The surface this antibody covers on bS16, a protein of the bacterial small ribosomal subunit, runs across exposed strands, with loops on one side and a helix on the other. It mixes aromatic and aliphatic patches with charged side chains and open backbone.

The target sequence is: MATVIRLTRVGRKKKPFYRIVVTDSRKRRDGGWIESIGYYNPLNPDFKNINKERLDYWIGVGAKMSDRVKEITK

The starting antibody Fv is: VH: EVQLVESGGGLVQPGGSLRLSCAASGYTFSESLIHWVRQAPGKGLEWVARVDPFDGSTSYNQKFKGRFTLSVDNSKNTAYLQMNSLRAEDTAVYYCARDALFWWGQGTLVTVSS VL: DIQMTQSPSSLSASVGDRVTITCRSSQSIDDGDYYSYLHWYQQKPGKAPKLLIYTTSKLESGVPSRFSGSGSGTDFTLTISSLQPEDFATYFCSQSDTYSSTFGQGTKVEIK

A model of the two together, with the target as the first chain:
């Protein structure tokens, strides 16, 4: 029902890598997504990117960021 | 802006080969899946395959197994669809699309005819 | 694979008519652990599909409010509340779980 922006893991155990994804809040965390709008590497925090235009679009249409996404987009 | 641009379509004889390109821009190429979807003239849409540019992994509609191969070149932000042993029924507009098919390119026409 | 069946295959309507197109999936796509995203597209001859409605009922930016989507489980509906001349086109539904997709066969909306 609700559109959320959250992390989903892509990398391996020793090389974690996350996609920042727009998904339905009812989907399980490892399920698919509507659109991926960025990435985040927790082992190298300088290695992050988010497509600002796509983020602003989704926020503008009512998507909610998870707490973790809020932290990394600051 | 996110953009997907297909190229490489054209006229090819039955049994021939053709490589299509999907050039992506406006986002980091490895963050999203790329799909190929085709549409025969006057017909519906048919999912062909996907590739994950992050690790190069692929999955195919079994209808095309063995004849079509996807690959990526991350340095060029481009996905490729290699089509071999083409048949008349492969005549279609081929689109690339992103993730859950939210973004689409304009399509490139492949005509397989004698 | 999840099969998507649209009805009708075609329809004729006049400007101002209310038009309803349905899409049925062979199994539920919004219950349990396996979600798929249901989208509606408009396609005019010679053009790529254009997204109208995403995730069942959400209107894409720039799409007129006369378009709406609804449904759940296996049954989904696209409605055009008052048909306009620019709405004569073919409409498709899709289900996608990000990793693969299937499509309805399309509904051609023609002027009467």

Structures and outcomes here are all computed, with binding judged from predicted interfaces rather than measured. Numbering is sequential along each chain, and residues without a heavy-chain or light-chain label belong to the target.

We begin with leucine in place of heavy-chain Tyr27, valine in place of heavy-chain Ser32 and leucine in place of light-chain Tyr37. Predicted affinity decreases. Light-chain Tyr37 hydrogen-bonds to Thr23 and the backbone of Asp24 and Gly32, while lying against Trp33. Leucine, with no hydroxyl, keeps only packing against Lys27 and Ile34. This is the likeliest cost, since the other two positions hardly reach the target.

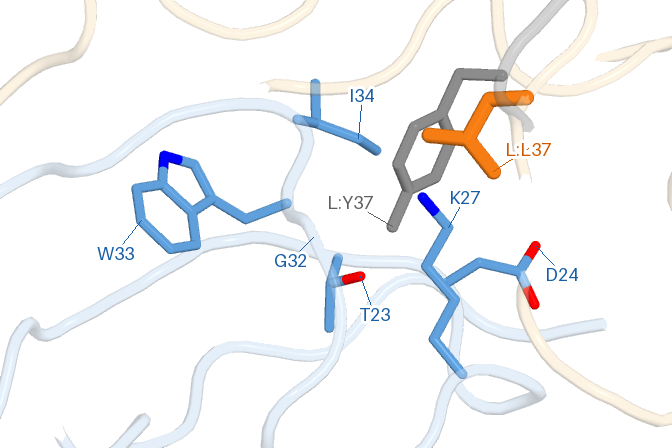
Leucine in place of light-chain Tyr37 near Thr23, Asp24 and Gly32, with the old side chain gray, the new one orange and target residues blue. The close-ups each come from a single predicted structure, whose polar contacts are dashed; some don't hold up in repeat predictions, and the text doesn't count them.

Trial 2 puts isoleucine in place of heavy-chain Glu31, asparagine in place of light-chain Leu59 and serine in place of light-chain Tyr99. It outperforms the start in silico and becomes the working design. Isoleucine retains the backbone hydrogen bonds to Arg19 and Ser36 and extends the packing from Ile37 to Ser36, Gly38 and Tyr39, suggesting that this strand suits a nonpolar partner. Light-chain Asn59 makes no steady contact and light-chain Ser99 gives up Trp33, though no substitution is tested alone.

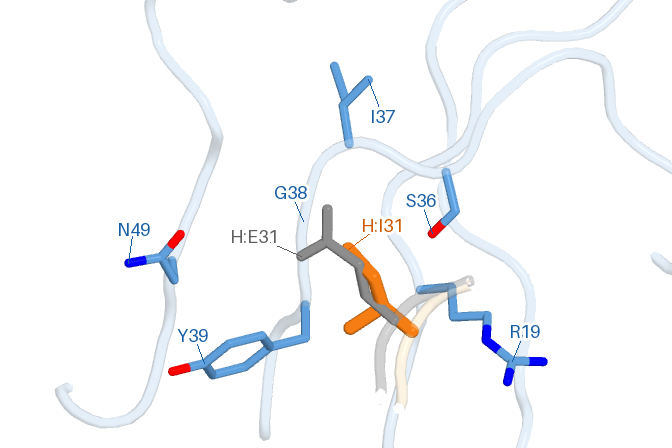
Isoleucine in place of heavy-chain Glu31, beside Arg19 and Ser36 through Tyr39.

Next come leucine in place of heavy-chain Ile31, serine in place of light-chain Tyr34 and threonine in place of light-chain Ser101. The combination is predicted to be harmful. Leucine branches farther from the backbone and loses the packing against Ser36, so shape may matter here. The light-chain positions contribute little directly, but elsewhere the light chain loses bonds to Arg26 and Lys27.

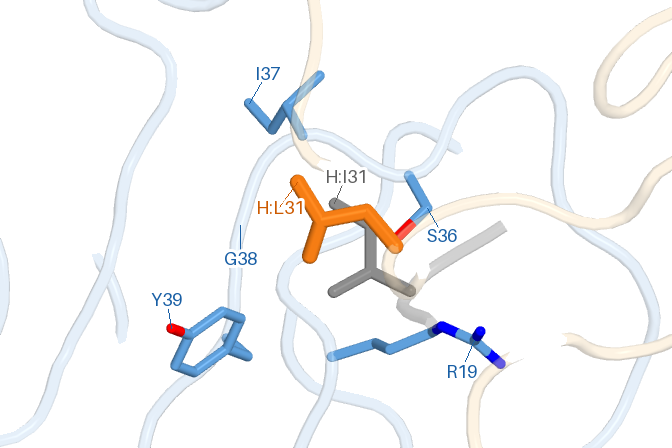
Leucine in place of heavy-chain Ile31, beside Ser36, Ile37 and Tyr39.

With valine in place of heavy-chain Phe54, predicted affinity decreases. The ring in this CDR-H2 position spans Val10 and Phe17, whereas valine reaches only Val10. The patch apparently needs a larger hydrophobic surface.

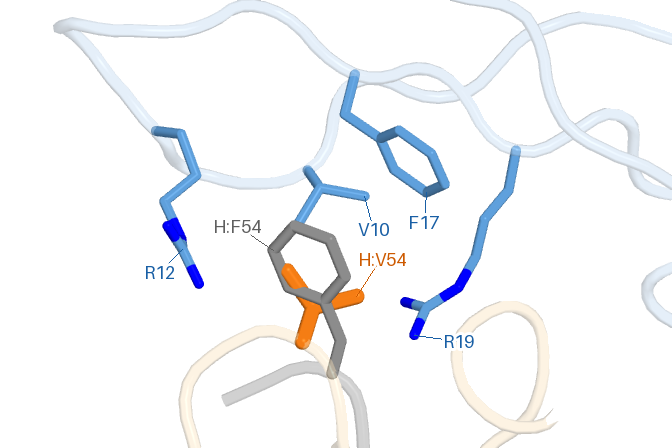
Valine in place of heavy-chain Phe54, near Val10 and Phe17.

Proline in place of heavy-chain Asp52 underperforms badly in silico. The aspartate forms a salt bridge with Arg19, and the variant cannot be placed confidently on the target. Proline removes the charge and constrains the backbone, and either could be responsible.

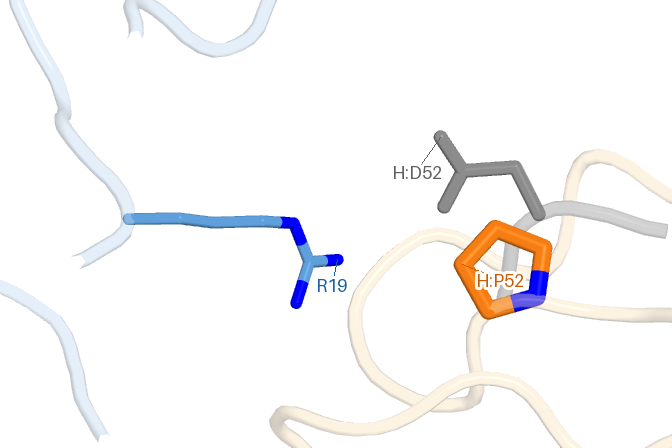
Proline in place of heavy-chain Asp52, with Arg19.

Trial 6 has tryptophan in place of light-chain Asp30, and predicted affinity is essentially unchanged. A backbone hydrogen bond to Arg26 gives way to packing against Met1, perhaps an even exchange. The aspartate stays.

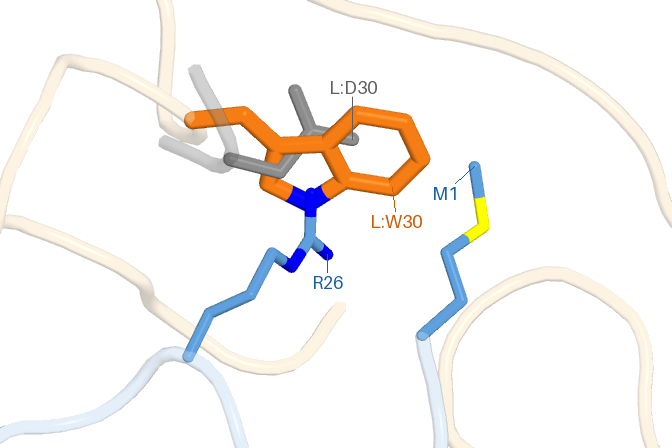
Tryptophan in place of light-chain Asp30, near Met1 and Arg26.

Asparagine in place of light-chain Tyr54 is predicted to be helpful and enters the working design. Both residues at this framework position hydrogen-bond to Tyr57 and pack against Trp58, so the difference seems to lie with the neighbors. Light-chain Lys58 now meets Val61, light-chain Asn59 bonds through its backbone to Tyr57, and light-chain Glu60 trades Tyr57 for a salt bridge with Arg54. The smaller side chain may let CDR-L2 settle against the helix, outweighing a few contacts lost elsewhere.

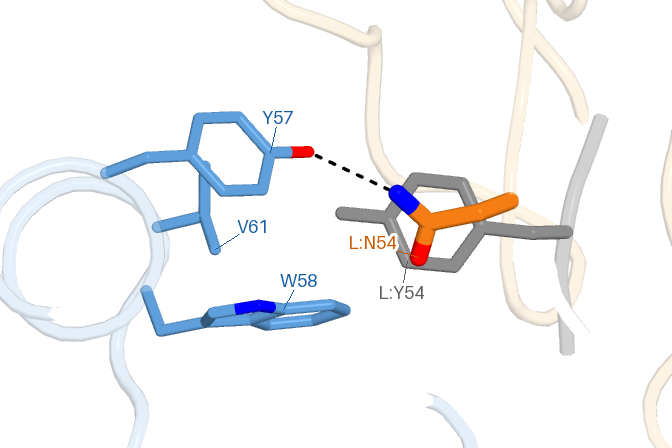
Asparagine in place of light-chain Tyr54, by Tyr57, Trp58 and Val61.

Valine in place of light-chain Thr55 is predicted to be harmless, though no improvement, and is set aside. These similarly shaped residues both rest against Ile34, which suggests that the hydroxyl is dispensable.

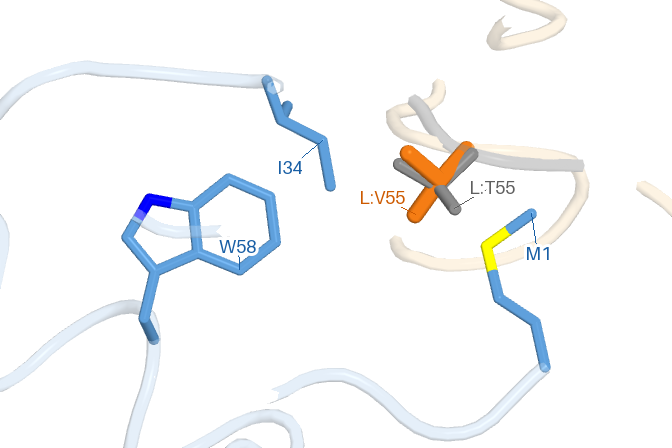
Valine in place of light-chain Thr55, near Ile34 and Trp58.

Now we take valine in place of heavy-chain Leu101, aspartate in place of light-chain Tyr34 and glutamate in place of light-chain Tyr35. Predicted affinity decreases sharply, and no reliable pose emerges. In the working design, heavy-chain Leu101 lies against Ile34 and Glu35, and light-chain Tyr35 against Arg26 and Lys27. Acids might seem suited to that basic loop, but they cannot supply a ring's packing surface. The blame cannot be apportioned.

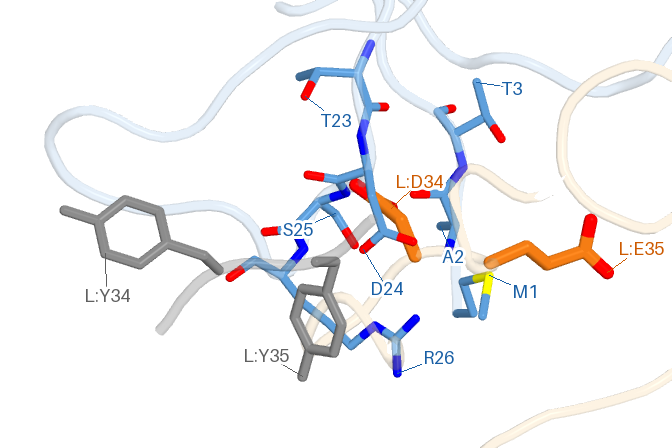
Glutamate in place of light-chain Tyr35 and aspartate in place of light-chain Tyr34, overlaid on the earlier pose near Asp24, Ser25 and Arg26.

Trial 10 combines serine in place of heavy-chain Thr28, arginine in place of heavy-chain Ser30 and glycine in place of heavy-chain Leu101. It underperforms in silico. The first two preserve their contacts with Tyr39 and Arg19. Glycine, however, loses both the packing and the backbone hydrogen bond to Ile34, and heavy-chain Ala100 also lets go of Ile34. A looser CDR-H3 is a plausible cause.

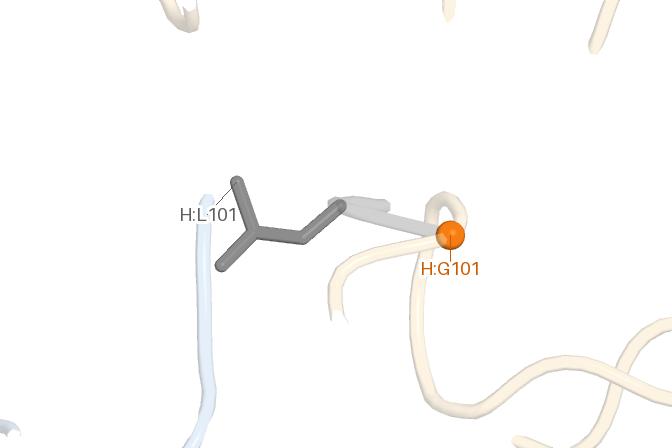
Glycine in place of heavy-chain Leu101, with the earlier binder overlaid on the new pose and no target residue near enough to draw.

With glycine in place of each of heavy-chain Ser30, heavy-chain Leu33 and light-chain Tyr34, predicted affinity decreases. The bond from heavy-chain position 30 to Arg19 survives, as it needs only backbone. But heavy-chain Leu33 no longer covers Trp33, and CDR-L1 slips from Arg26. Lost packing and added flexibility may both contribute.

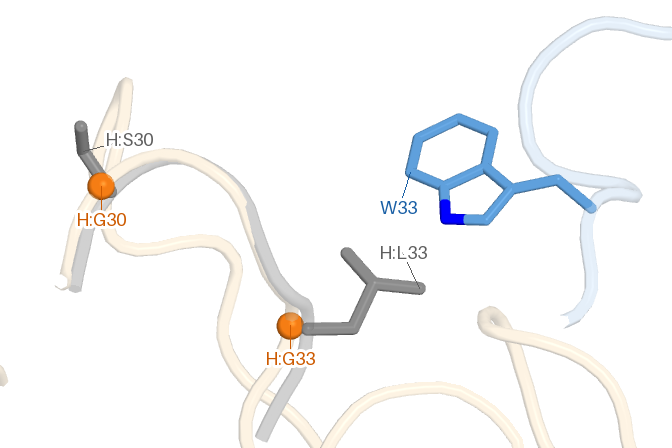
Glycine in place of heavy-chain Ser30 and Leu33, with the target's Trp33.

Glycine in place of light-chain Ser61 makes no real difference in silico. Either residue merely brushes Tyr57, so there is little to lose, and the serine remains.

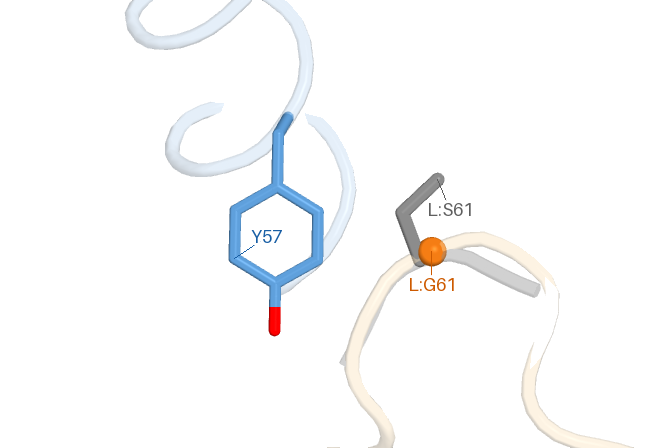
Glycine in place of light-chain Ser61, near Tyr57.

Trial 13 brings glutamate in place of heavy-chain Asp52, tyrosine in place of heavy-chain Phe54 and threonine in place of light-chain Ser36. Together they are predicted to be very harmful, leaving the pose uncertain. Glutamate keeps the charge but may be too long for the Arg19 salt bridge, while tyrosine adds a hydroxyl where phenylalanine fits against Val10, Gly11 and Phe17. Light-chain Ser36 only grazes Lys27, so CDR-H2 is the likelier source.

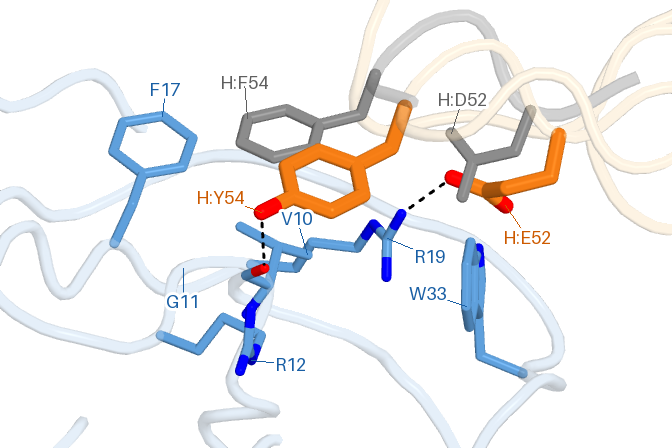
Glutamate in place of heavy-chain Asp52 and tyrosine in place of heavy-chain Phe54, near Val10, Phe17 and Arg19.

With serine in place of heavy-chain Asp99, lysine in place of light-chain Tyr34 and valine in place of light-chain Thr98, predicted affinity decreases steeply. Heavy-chain Asp99 hydrogen-bonds to Trp33 and the backbone of Ser36, and the shorter serine reaches neither. Valine loses Gly32, lysine finds no partner, and the whole pose shifts. The aspartate is probably an anchor, although it is not changed alone.

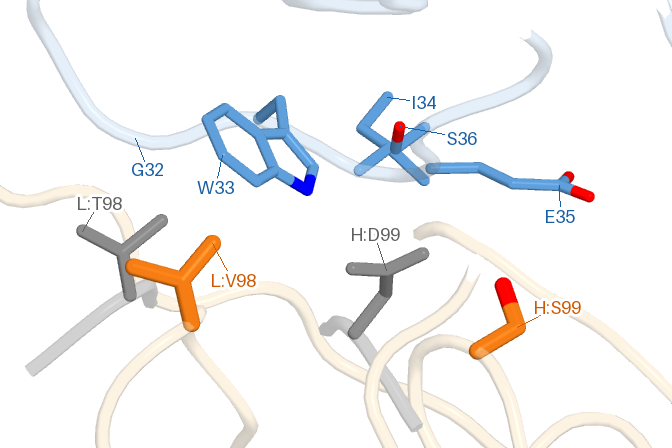
Serine in place of heavy-chain Asp99 and valine in place of light-chain Thr98, along Gly32 through Ser36.

Then come asparagine in place of heavy-chain Ser32, glutamine in place of heavy-chain Trp103 and leucine in place of light-chain Asp33. This variant underperforms in silico. Asparagine gains a hydrogen bond to the Ser36 backbone, and leucine stays clear of the target. Glutamine loses the tryptophan's packing against Arg54, and heavy-chain Ala100 releases Ile34. The new bond apparently cannot offset the disturbance to CDR-H3.

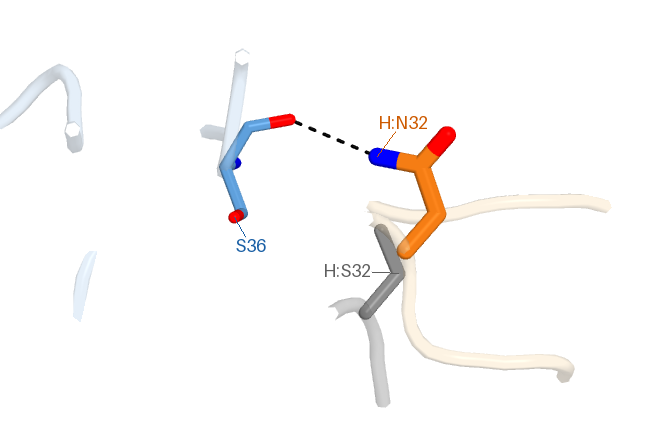
Asparagine in place of heavy-chain Ser32, beside Ser36.

Trial 16 joins valine in place of light-chain Thr55, arginine in place of light-chain Ser61 and serine in place of light-chain Thr98. Predicted affinity increases, and all three are kept. Arginine reaches Glu53 on the helix and forms a salt bridge, serine hydrogen-bonds to the Trp33 backbone, and valine touches Trp58 as well as Ile34. Since valine alone was neutral, the gain probably comes from the others or from the combination.

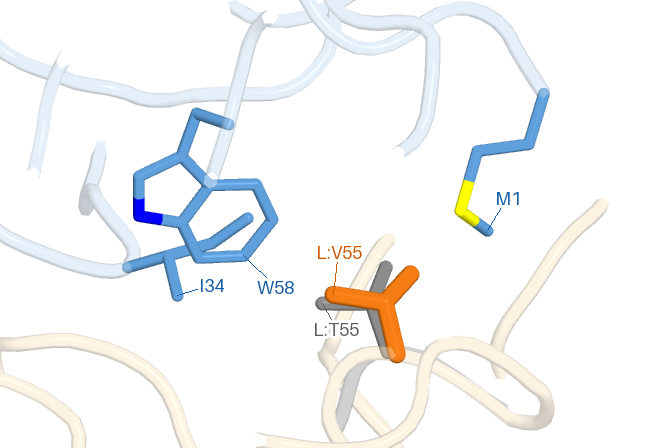
Valine in place of light-chain Thr55, near Ile34 and Trp58.

That makes this the best design overall, far ahead of the start in silico and with a confidently modelled interface. It carries heavy-chain Ile31 and light-chain Asn54, Val55, Asn59, Arg61, Ser98 and Ser99.

Its sequence is: VH: EVQLVESGGGLVQPGGSLRLSCAASGYTFSISLIHWVRQAPGKGLEWVARVDPFDGSTSYNQKFKGRFTLSVDNSKNTAYLQMNSLRAEDTAVYYCARDALFWWGQGTLVTVSS VL: DIQMTQSPSSLSASVGDRVTITCRSSQSIDDGDYYSYLHWYQQKPGKAPKLLINVTSKNERGVPSRFSGSGSGTDFTLTISSLQPEDFATYFCSQSDSSSSTFGQGTKVEIK

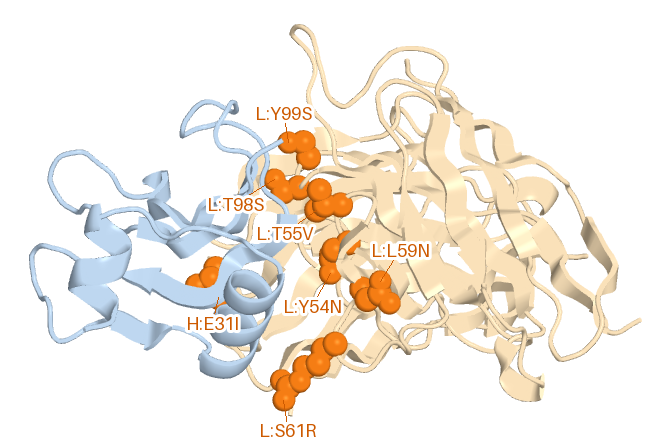
The final complex, with the target pale blue, the binder pale orange and side chains that differ from the start as orange spheres.

So what does this target want? Along the Trp33 to Tyr39 stretch, the predictions favor hydrophobic packing combined with hydrogen bonds to exposed backbone, supplied by heavy-chain Ile31, Leu33 and Asp99 and light-chain Tyr37 and Ser98. They favor a short acid at heavy-chain 52 for Arg19, phenylalanine at heavy-chain 54 for Val10 and Phe17, and a ring at light-chain 35 against Arg26 and Lys27. At the helix, they favor a compact polar residue at light-chain 54 and complementary charges, with light-chain Glu60 facing Arg54 and light-chain Arg61 facing Glu53.

The predictions argue against shrinking the packing side chains, putting proline at heavy-chain 52, or disturbing CDR-H3 around heavy-chain Leu101 and Trp103. Much of this rests on grouped substitutions, but even conservative-looking changes around Arg19 deserve caution.